Recognition of a Nocardia TetR Family Regulator by a Helical Minibinder

A methionine set in a proline-rich loop is the landmark of this site on a TetR family transcriptional regulator from Nocardia. The loop offers exposed backbone for hydrogen bonding, and the helices beside it present a mixture of nonpolar and polar side chains.

Target sequence: MSSAAGPESDQQPRSAGEEVSEPTAARPGGNEPPLPKSVELMWGLASAGTRGPRRGLSLEQIVDAAIELADESGFAALSMNKVAERLGFTAMSLYRYVDSKATLMEVAFDRVIGTPPAIAPGTPWRSALEQWAHEEYRLISRHPGWLGAPMSTPPLGPNNMAWLEAGLAALGQTRVPEPMKLQLVMNLSLYVVGRARLAAEIQPDNEESEGDWAIIDRVLDPERFPALTAAVRAQAFEQDQESWGDLFFDNGLTLLLDGYERLIASYE

Starting binder sequence: NGFEAFYEWLFRALDEIERDDPDLAPIAEALRSILERTREAARRVADGEGDGSHLLTKDEWWEFLYVLFSALERARRRRRRR

Co-folded model of the target and the binder:
Amino acid sequence: MSSAAGPESDQQPRSAGEEVSEPTAARPGGNEPPLPKSVELMWGLASAGTRGPRRGLSLEQIVDAAIELADESGFAALSMNKVAERLGFTAMSLYRYVDSKATLMEVAFDRVIGTPPAIAPGTPWRSALEQWAHEEYRLISRHPGWLGAPMSTPPLGPNNMAWLEAGLAALGQTRVPEPMKLQLVMNLSLYVVGRARLAAEIQPDNEESEGDWAIIDRVLDPERFPALTAAVRAQAFEQDQESWGDLFFDNGLTLLLDGYERLIASYE
Amino acid sequence: NGFEAFYEWLFRALDEIERDDPDLAPIAEALRSILERTREAARRVADGEGDGSHLLTKDEWWEFLYVLFSALERARRRRRRR
């Protein structure tokens, strides 16, 4: 439809001599790469995800089972056979809905990340990004096994794109150049996901964190590592785990957004 | 399979960077090395043989694309000046 569609298809030549050589990243006429299958499927899923199964199996059930398996056993254990076994079907049955494990993982990840918060129009950029960051942290922490999910292609599903859009829209009233807005949103997401991943892997409760800190104490030499020793010993007086998690995420978020505020002010 | 064509498109972008801005060749070479390993890992996962080792995460993909397209835009500006 693009080049030959419509009444404006008077195929008069492109008067630009830009046939030129660079069709790779620019928008070359008629030379776009095909979309990955996962992307095609995910953009159809916004409406299909609410449909019931026709033969006792649905894409929604397959995706739910994949999410559960990876949460329980990690991505190494995820396979089309394991998902089918969990559902009481054959792997062949699943291939009618998804063409590969890679497609399934990418569809499942888009579901796991959820949707961004509905932020009221006119909300100041800082408050909007705080809401955005806290909601991303909350949603992705529900599925800690997915925080490092490996992707065969970039995450271009509708939920992930909605997160990027909401972050960019939060900065929409600022005079920051658009490429810098994207960098700010990407940096904020990296912070949120990194804190969530760290919290899931290094739990500072009495039983799990005891092992990690005990190892550090066994190798800690105050003569060789005075600054590290001072930092570790100061933490020994902090025993409130609720304060621990909130303190680390909130402190880092505050510092990051203080830097954003200085940057944004420089464009005003 | 659509991801192979997508990877070939990325490799062509790296070729353009190296051709049009030799100062960026070390960056393009680093990105190429990552992309080669990632493509091999994606092939194994597509064949049902891999667990996703050496694939990129969400944030790693966005960082990779950000660096790639920033370098590509610089290389294209430099070519237009010639």

All structures here are computed, and each change in binding is a model's judgment of the predicted interface rather than a measurement.

The binder has 82 residues in three helices. Its Leu55 and Leu56, just before the third helix, lie along the target loop at Met151, while that helix supplies Lys58, Trp61, Trp62 and Tyr66. Each mutant is compared with the parent, the best design up to that point.

Mutant 1. Changing Ala42 to Ser and Trp61 to Tyr is predicted to leave binding about the same. Ser42, in the second helix, hydrogen-bonds to the backbone of target Ser152, but Tyr61 lacks the tryptophan's hydrogen bond to target Met151. The binder shifts, and its Lys58 loses a salt bridge to target Glu136. Gains and losses may cancel, and the parent stays.

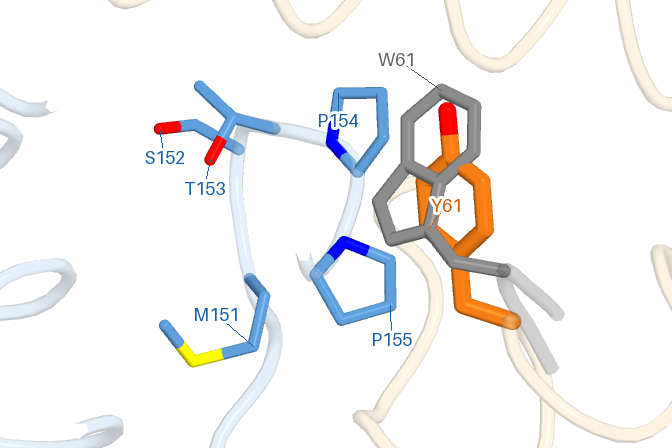
Trp61 to Tyr beside target Met151 through Pro155, with the old side chain gray, the new one orange and target residues blue. Each close-up shows one of several predicted models, with close polar atoms joined by dashes; the description keeps to bonds found in a majority of the models.

Mutant 2. Glu73 to Asp, in the third helix, makes no appreciable difference to predicted binding. Neither acid holds a steady contact with the target, although the binder moves and its Phe6 meets target Leu156. The substitution is not kept.

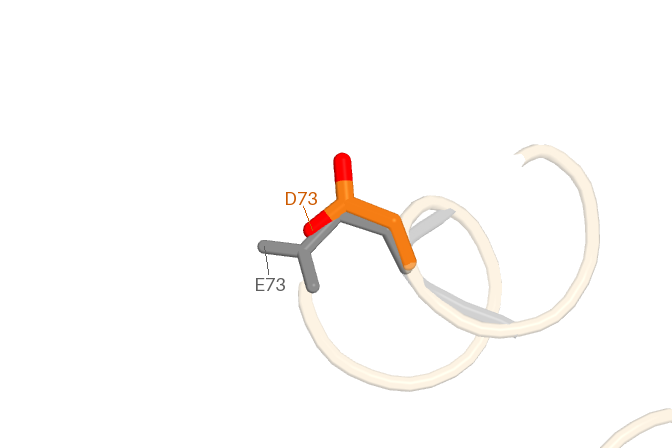
Glu73 to Asp, with the old binder overlaid on the new pose and no target residue near enough to draw.

Mutant 3. With Glu63 changed to Gln, predicted binding holds level. The glutamate only grazes target Met186, and the amide grazes Met186 and Asn187. Charge seems to matter little at so marginal a contact, and the parent is retained.

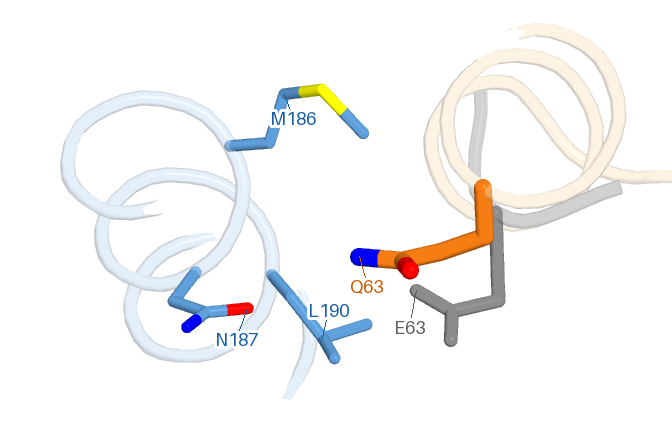
Glu63 to Gln near target Met186, Asn187 and Leu190.

Mutant 4. Arg19 to Gly with Val45 to Leu is predicted to be neutral. Position 19 has no lasting target contact. Val45, in the second helix, rests against target Lys101 and Ala102, whereas leucine only brushes Ala102 and Ser152 in a shifted pose. That patch appears dispensable, and neither substitution is kept.

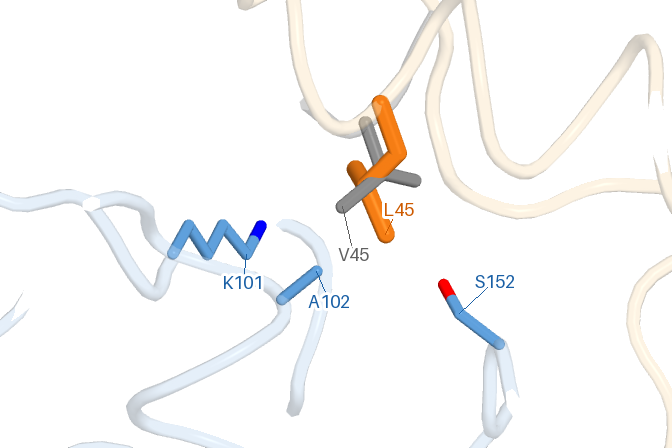
Val45 to Leu near target Lys101, Ala102 and Ser152.

Mutant 5. Shortening Glu16 to Asp leaves predicted binding essentially unchanged. This first-helix position engages the target in neither form. Binder Asp59 gains a contact with target Val193 without evident benefit, so the parent stands.

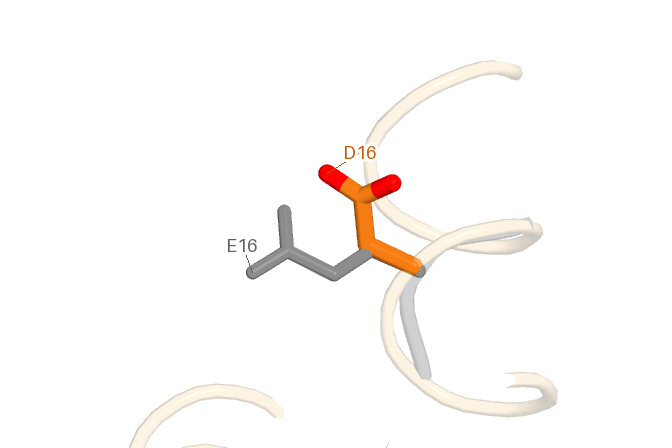
Glu16 to Asp, with the old binder overlaid on the new pose and no target residue within drawing range.

Mutant 6. Arg79 to Lys also has no clear effect on predicted binding. The exchange preserves positive charge near the end of the third helix, where neither residue settles against the target. It is set aside.

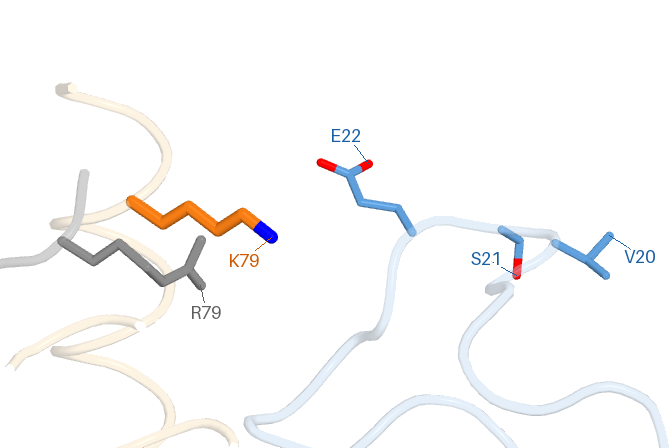
Arg79 to Lys, with target Val20, Ser21 and Glu22.

Mutant 7. Lys58 to Tyr together with Glu63 to Gln is predicted to improve binding. The lysine lies against target Phe109 and Pro155, with a salt bridge to Glu136 and a hydrogen bond to Ser189. Tyrosine gives up those polar links, keeps the packing, reaches Met151 and Val193, and hydrogen-bonds to Asn160. As the pose shifts, binder Gln63 settles on target Leu190 and binder Asp59 pairs with target Arg197. Since Gln63 alone is neutral, the likelier cause is an aromatic ring filling a largely nonpolar pocket, though the substitutions may cooperate. This mutant becomes the parent.

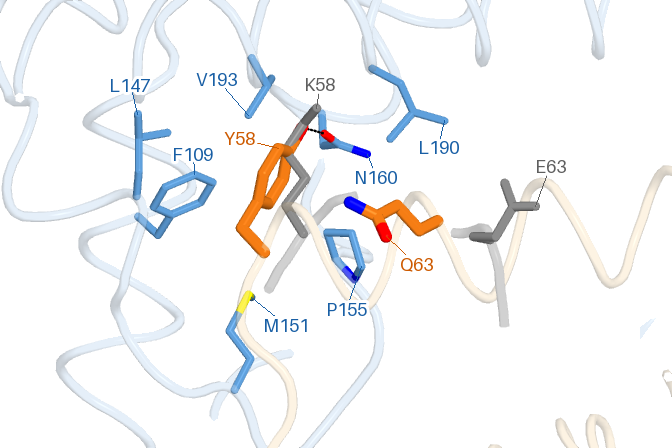
Lys58 to Tyr and Glu63 to Gln among target Phe109, Met151, Pro155, Asn160, Leu190 and Val193.

Mutant 8. Leu55 to Phe with Tyr66 to His is predicted to impair binding. Phenylalanine keeps the leucine's contacts with target Pro150, Met151 and Ser152, although binder Ala42 loses Ser152. The smaller histidine retains target Met186, Asn187 and Leu190 but lets go of Gln183. Either substitution could be responsible, and both are dropped.

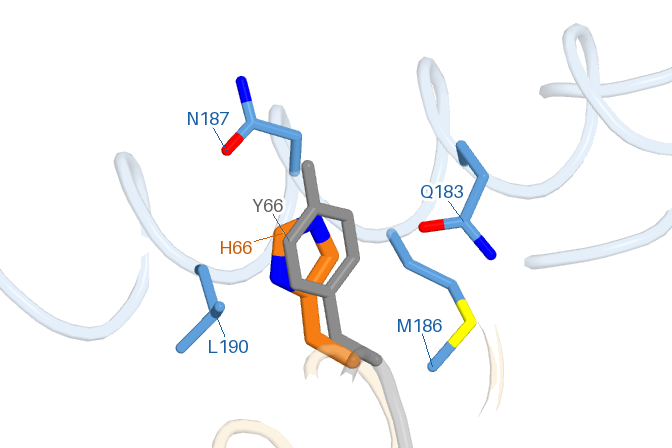
Tyr66 to His against target Gln183, Met186, Asn187 and Leu190.

Mutant 9. Gly52 to Leu, Tyr58 to Gly and Trp62 to Val are together predicted to impair binding severely. No reliable complex emerges, so only the parent's contacts can be read. There, Tyr58 fills its pocket, Trp62 spans target Pro155, Asn160, Leu164, Met186 and Leu190, and the loop residue Gly52 skims target Pro150. Removing both rings plausibly hollows out the interface, and losing the glycine may strain the loop. The parent stays.

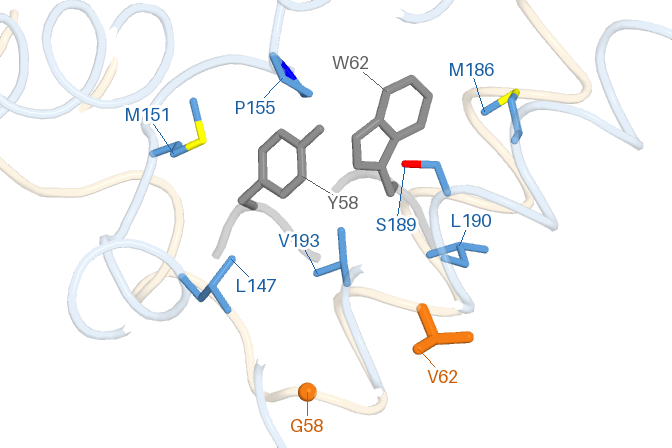
Tyr58 to Gly and Trp62 to Val, overlaid on the parent's pose near target Met151, Pro155, Met186 and Leu190.

Mutant 10. Leu55 to Ile, on its own, is predicted to impair binding. Isoleucine still touches target Pro150 and Met151 but loses Ser152, and binder Tyr66 loses target Asn187. New contacts from binder Phe3 and Phe6 do not compensate. The two side chains are isomers, so shape probably matters here beyond hydrophobicity. Leucine is retained.

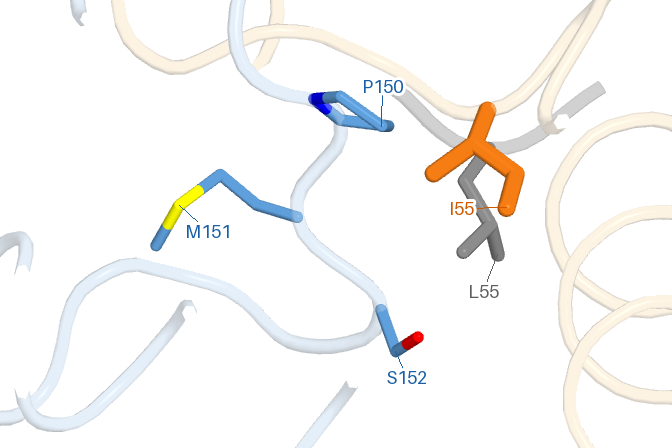
Leu55 to Ile beside target Pro150, Met151 and Ser152.

Mutant 11. Combining Arg12 to Tyr, Tyr58 to Leu and Tyr66 to Leu is predicted to impair binding. Position 12 stays clear of the target. Leu58 keeps target Phe109, Pro155 and Val193 but loses Met151 and the hydrogen bond to Asn160, while Leu66 holds only Gln183. Leucine seems too small to cover either tyrosine's surface, though the effects cannot be separated. The mutant is discarded.

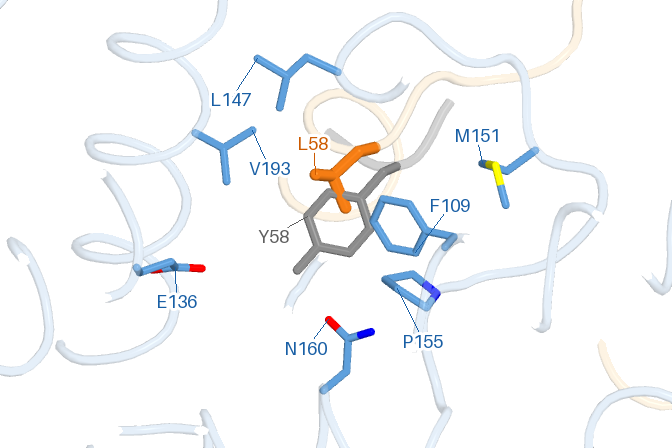
Tyr58 to Leu among target Phe109, Met151, Pro155, Asn160 and Val193.

Mutant 12. Tyr58 to Phe, Trp61 to Gln and Gln63 to Tyr are predicted to impair binding sharply, and the binder cannot be placed with confidence. In the parent, Trp61 lies along target Thr153, Pro154 and Pro155 and hydrogen-bonds to the backbone of Met151 and Thr153. Glutamine offers no ring to lay against prolines, a plausible cause, but the lost hydroxyl at 58 and added bulk at 63 may contribute. None is kept.

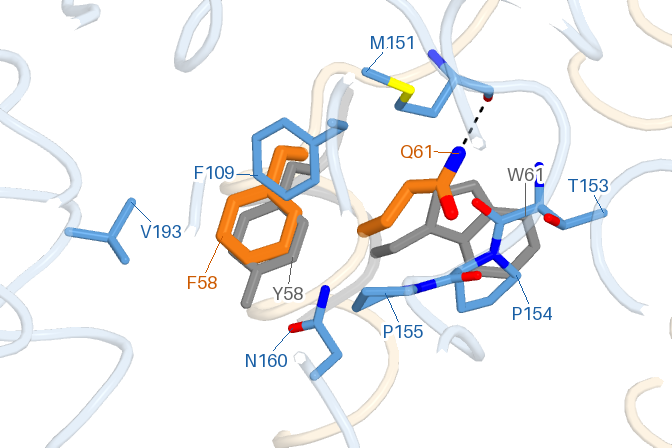
Tyr58 to Phe and Trp61 to Gln near target Phe109, Met151, Thr153, Pro154 and Pro155.

Mutant 13. Gly52 to Ala with Leu65 to Gln is predicted to impair binding greatly, leaving no dependable pose. In the parent, Gly52 just reaches target Pro150, and Leu65 lightly touches Pro154, Pro155 and Met186. Such faint contacts do not explain the result. The loop may need glycine's flexibility, or an amide may sit poorly in nonpolar surroundings. The parent is unchanged.

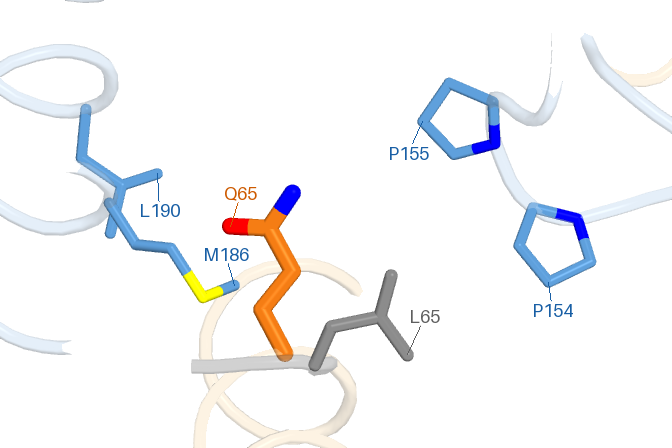
Leu65 to Gln, overlaid on the parent's pose near target Pro154, Pro155, Met186 and Leu190.

Mutant 14. Trp62 to Leu is predicted to improve binding. Leucine abandons much of the tryptophan's broad footprint and sits on target Ser189 and Leu190. Binder Tyr58 loses target Asn160 and Val193 but gains Leu147 and a main-chain hydrogen bond to Ala149, and binder Leu65 closes on target Pro154. A medium-sized nonpolar residue apparently lets its neighbors seat better against the loop. Leu62 joins the parent.

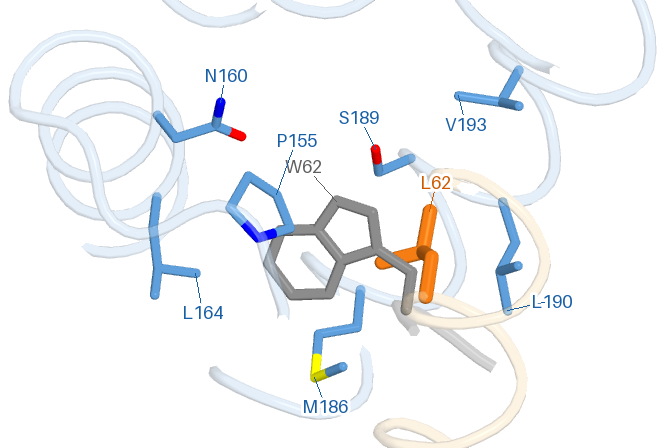
Trp62 to Leu among target Pro155, Asn160, Leu164, Met186, Ser189 and Leu190.

Mutant 15. Tyr7 to Leu, Leu62 to Asp and Tyr66 to Arg are predicted to impair binding heavily, with no credible placement of the binder. Leucine cannot make the side-chain hydrogen bond from Tyr7, in the first helix, to the backbone of target Ser152. The other substitutions put charges where the parent covers target Leu190 and Met186, which probably carries a cost in desolvation. All three are rejected.

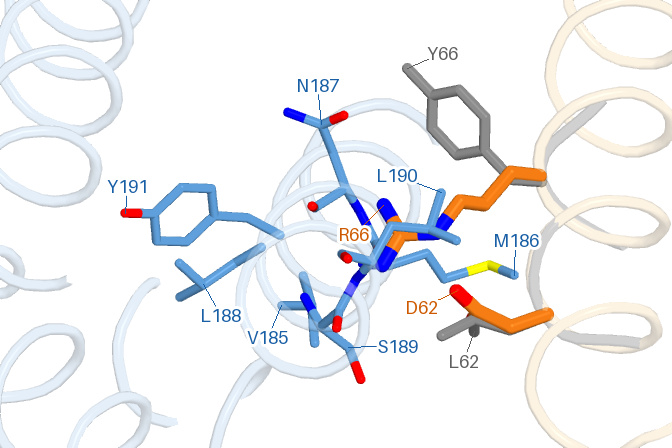
Tyr66 to Arg and Leu62 to Asp, overlaid on the parent's pose along target Val185 through Tyr191.

Mutant 16. Ile34 to Thr, Ser70 to Thr and Glu73 to Asp are predicted to improve binding. Position 34, in the second helix, makes no steady target contact. Thr70, with its extra methyl group, presses on target Gln183, which serine hardly reaches. Asp73 keeps the contact that glutamate now makes with target Pro179 and adds a hydrogen bond to Gln183. The same substitution is neutral in mutant 2, so any benefit seems to depend on its setting, and no single change can take the credit. All three are kept.

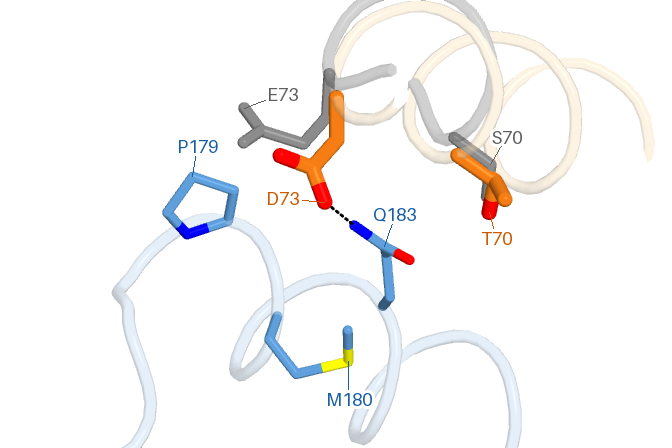
Glu73 to Asp and Ser70 to Thr beside target Pro179, Met180 and Gln183.

Mutant 16 is the best design overall, carrying Thr34, Tyr58, Leu62, Gln63, Thr70 and Asp73. Its modelled interface is confident, and it is predicted to bind far better than the starting design.

Final binder sequence: NGFEAFYEWLFRALDEIERDDPDLAPIAEALRSTLERTREAARRVADGEGDGSHLLTYDEWLQFLYVLFTALDRARRRRRRR

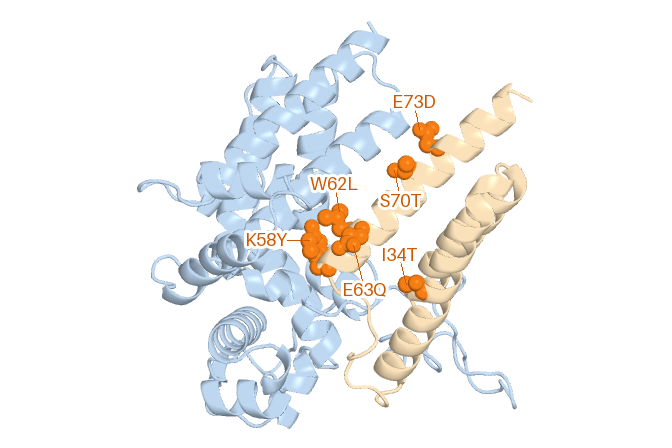
The final complex, with the target pale blue, the binder pale orange and the side chains that differ from the start as orange spheres.

The predictions favor a binder that grips both the target's Met151 loop and the helix from Pro179 to Leu190. At the loop, they favor binder Leu55 for shape, backbone hydrogen bonds from positions 56, 58 and 59, and Tyr58 in the pocket lined by target Phe109, Leu147, Met151 and Pro155. Binder Tyr7 and Trp61 supply further hydrogen bonds to the loop's backbone, although tyrosine at 61 is tolerated alongside Ser42. Along the helix, they favor leucine over tryptophan at 62, Tyr66 and Phe69 over target Met186, and compact polar residues at 70 and 73 around target Gln183.

They disfavor isoleucine at 55 and, on the weaker evidence of combined substitutions, smaller side chains at 58 and 66, charges at 62 and 66, glutamine at 61 or 65, and replacement of Gly52. Conservative exchanges away from the interface offer little predicted gain by themselves.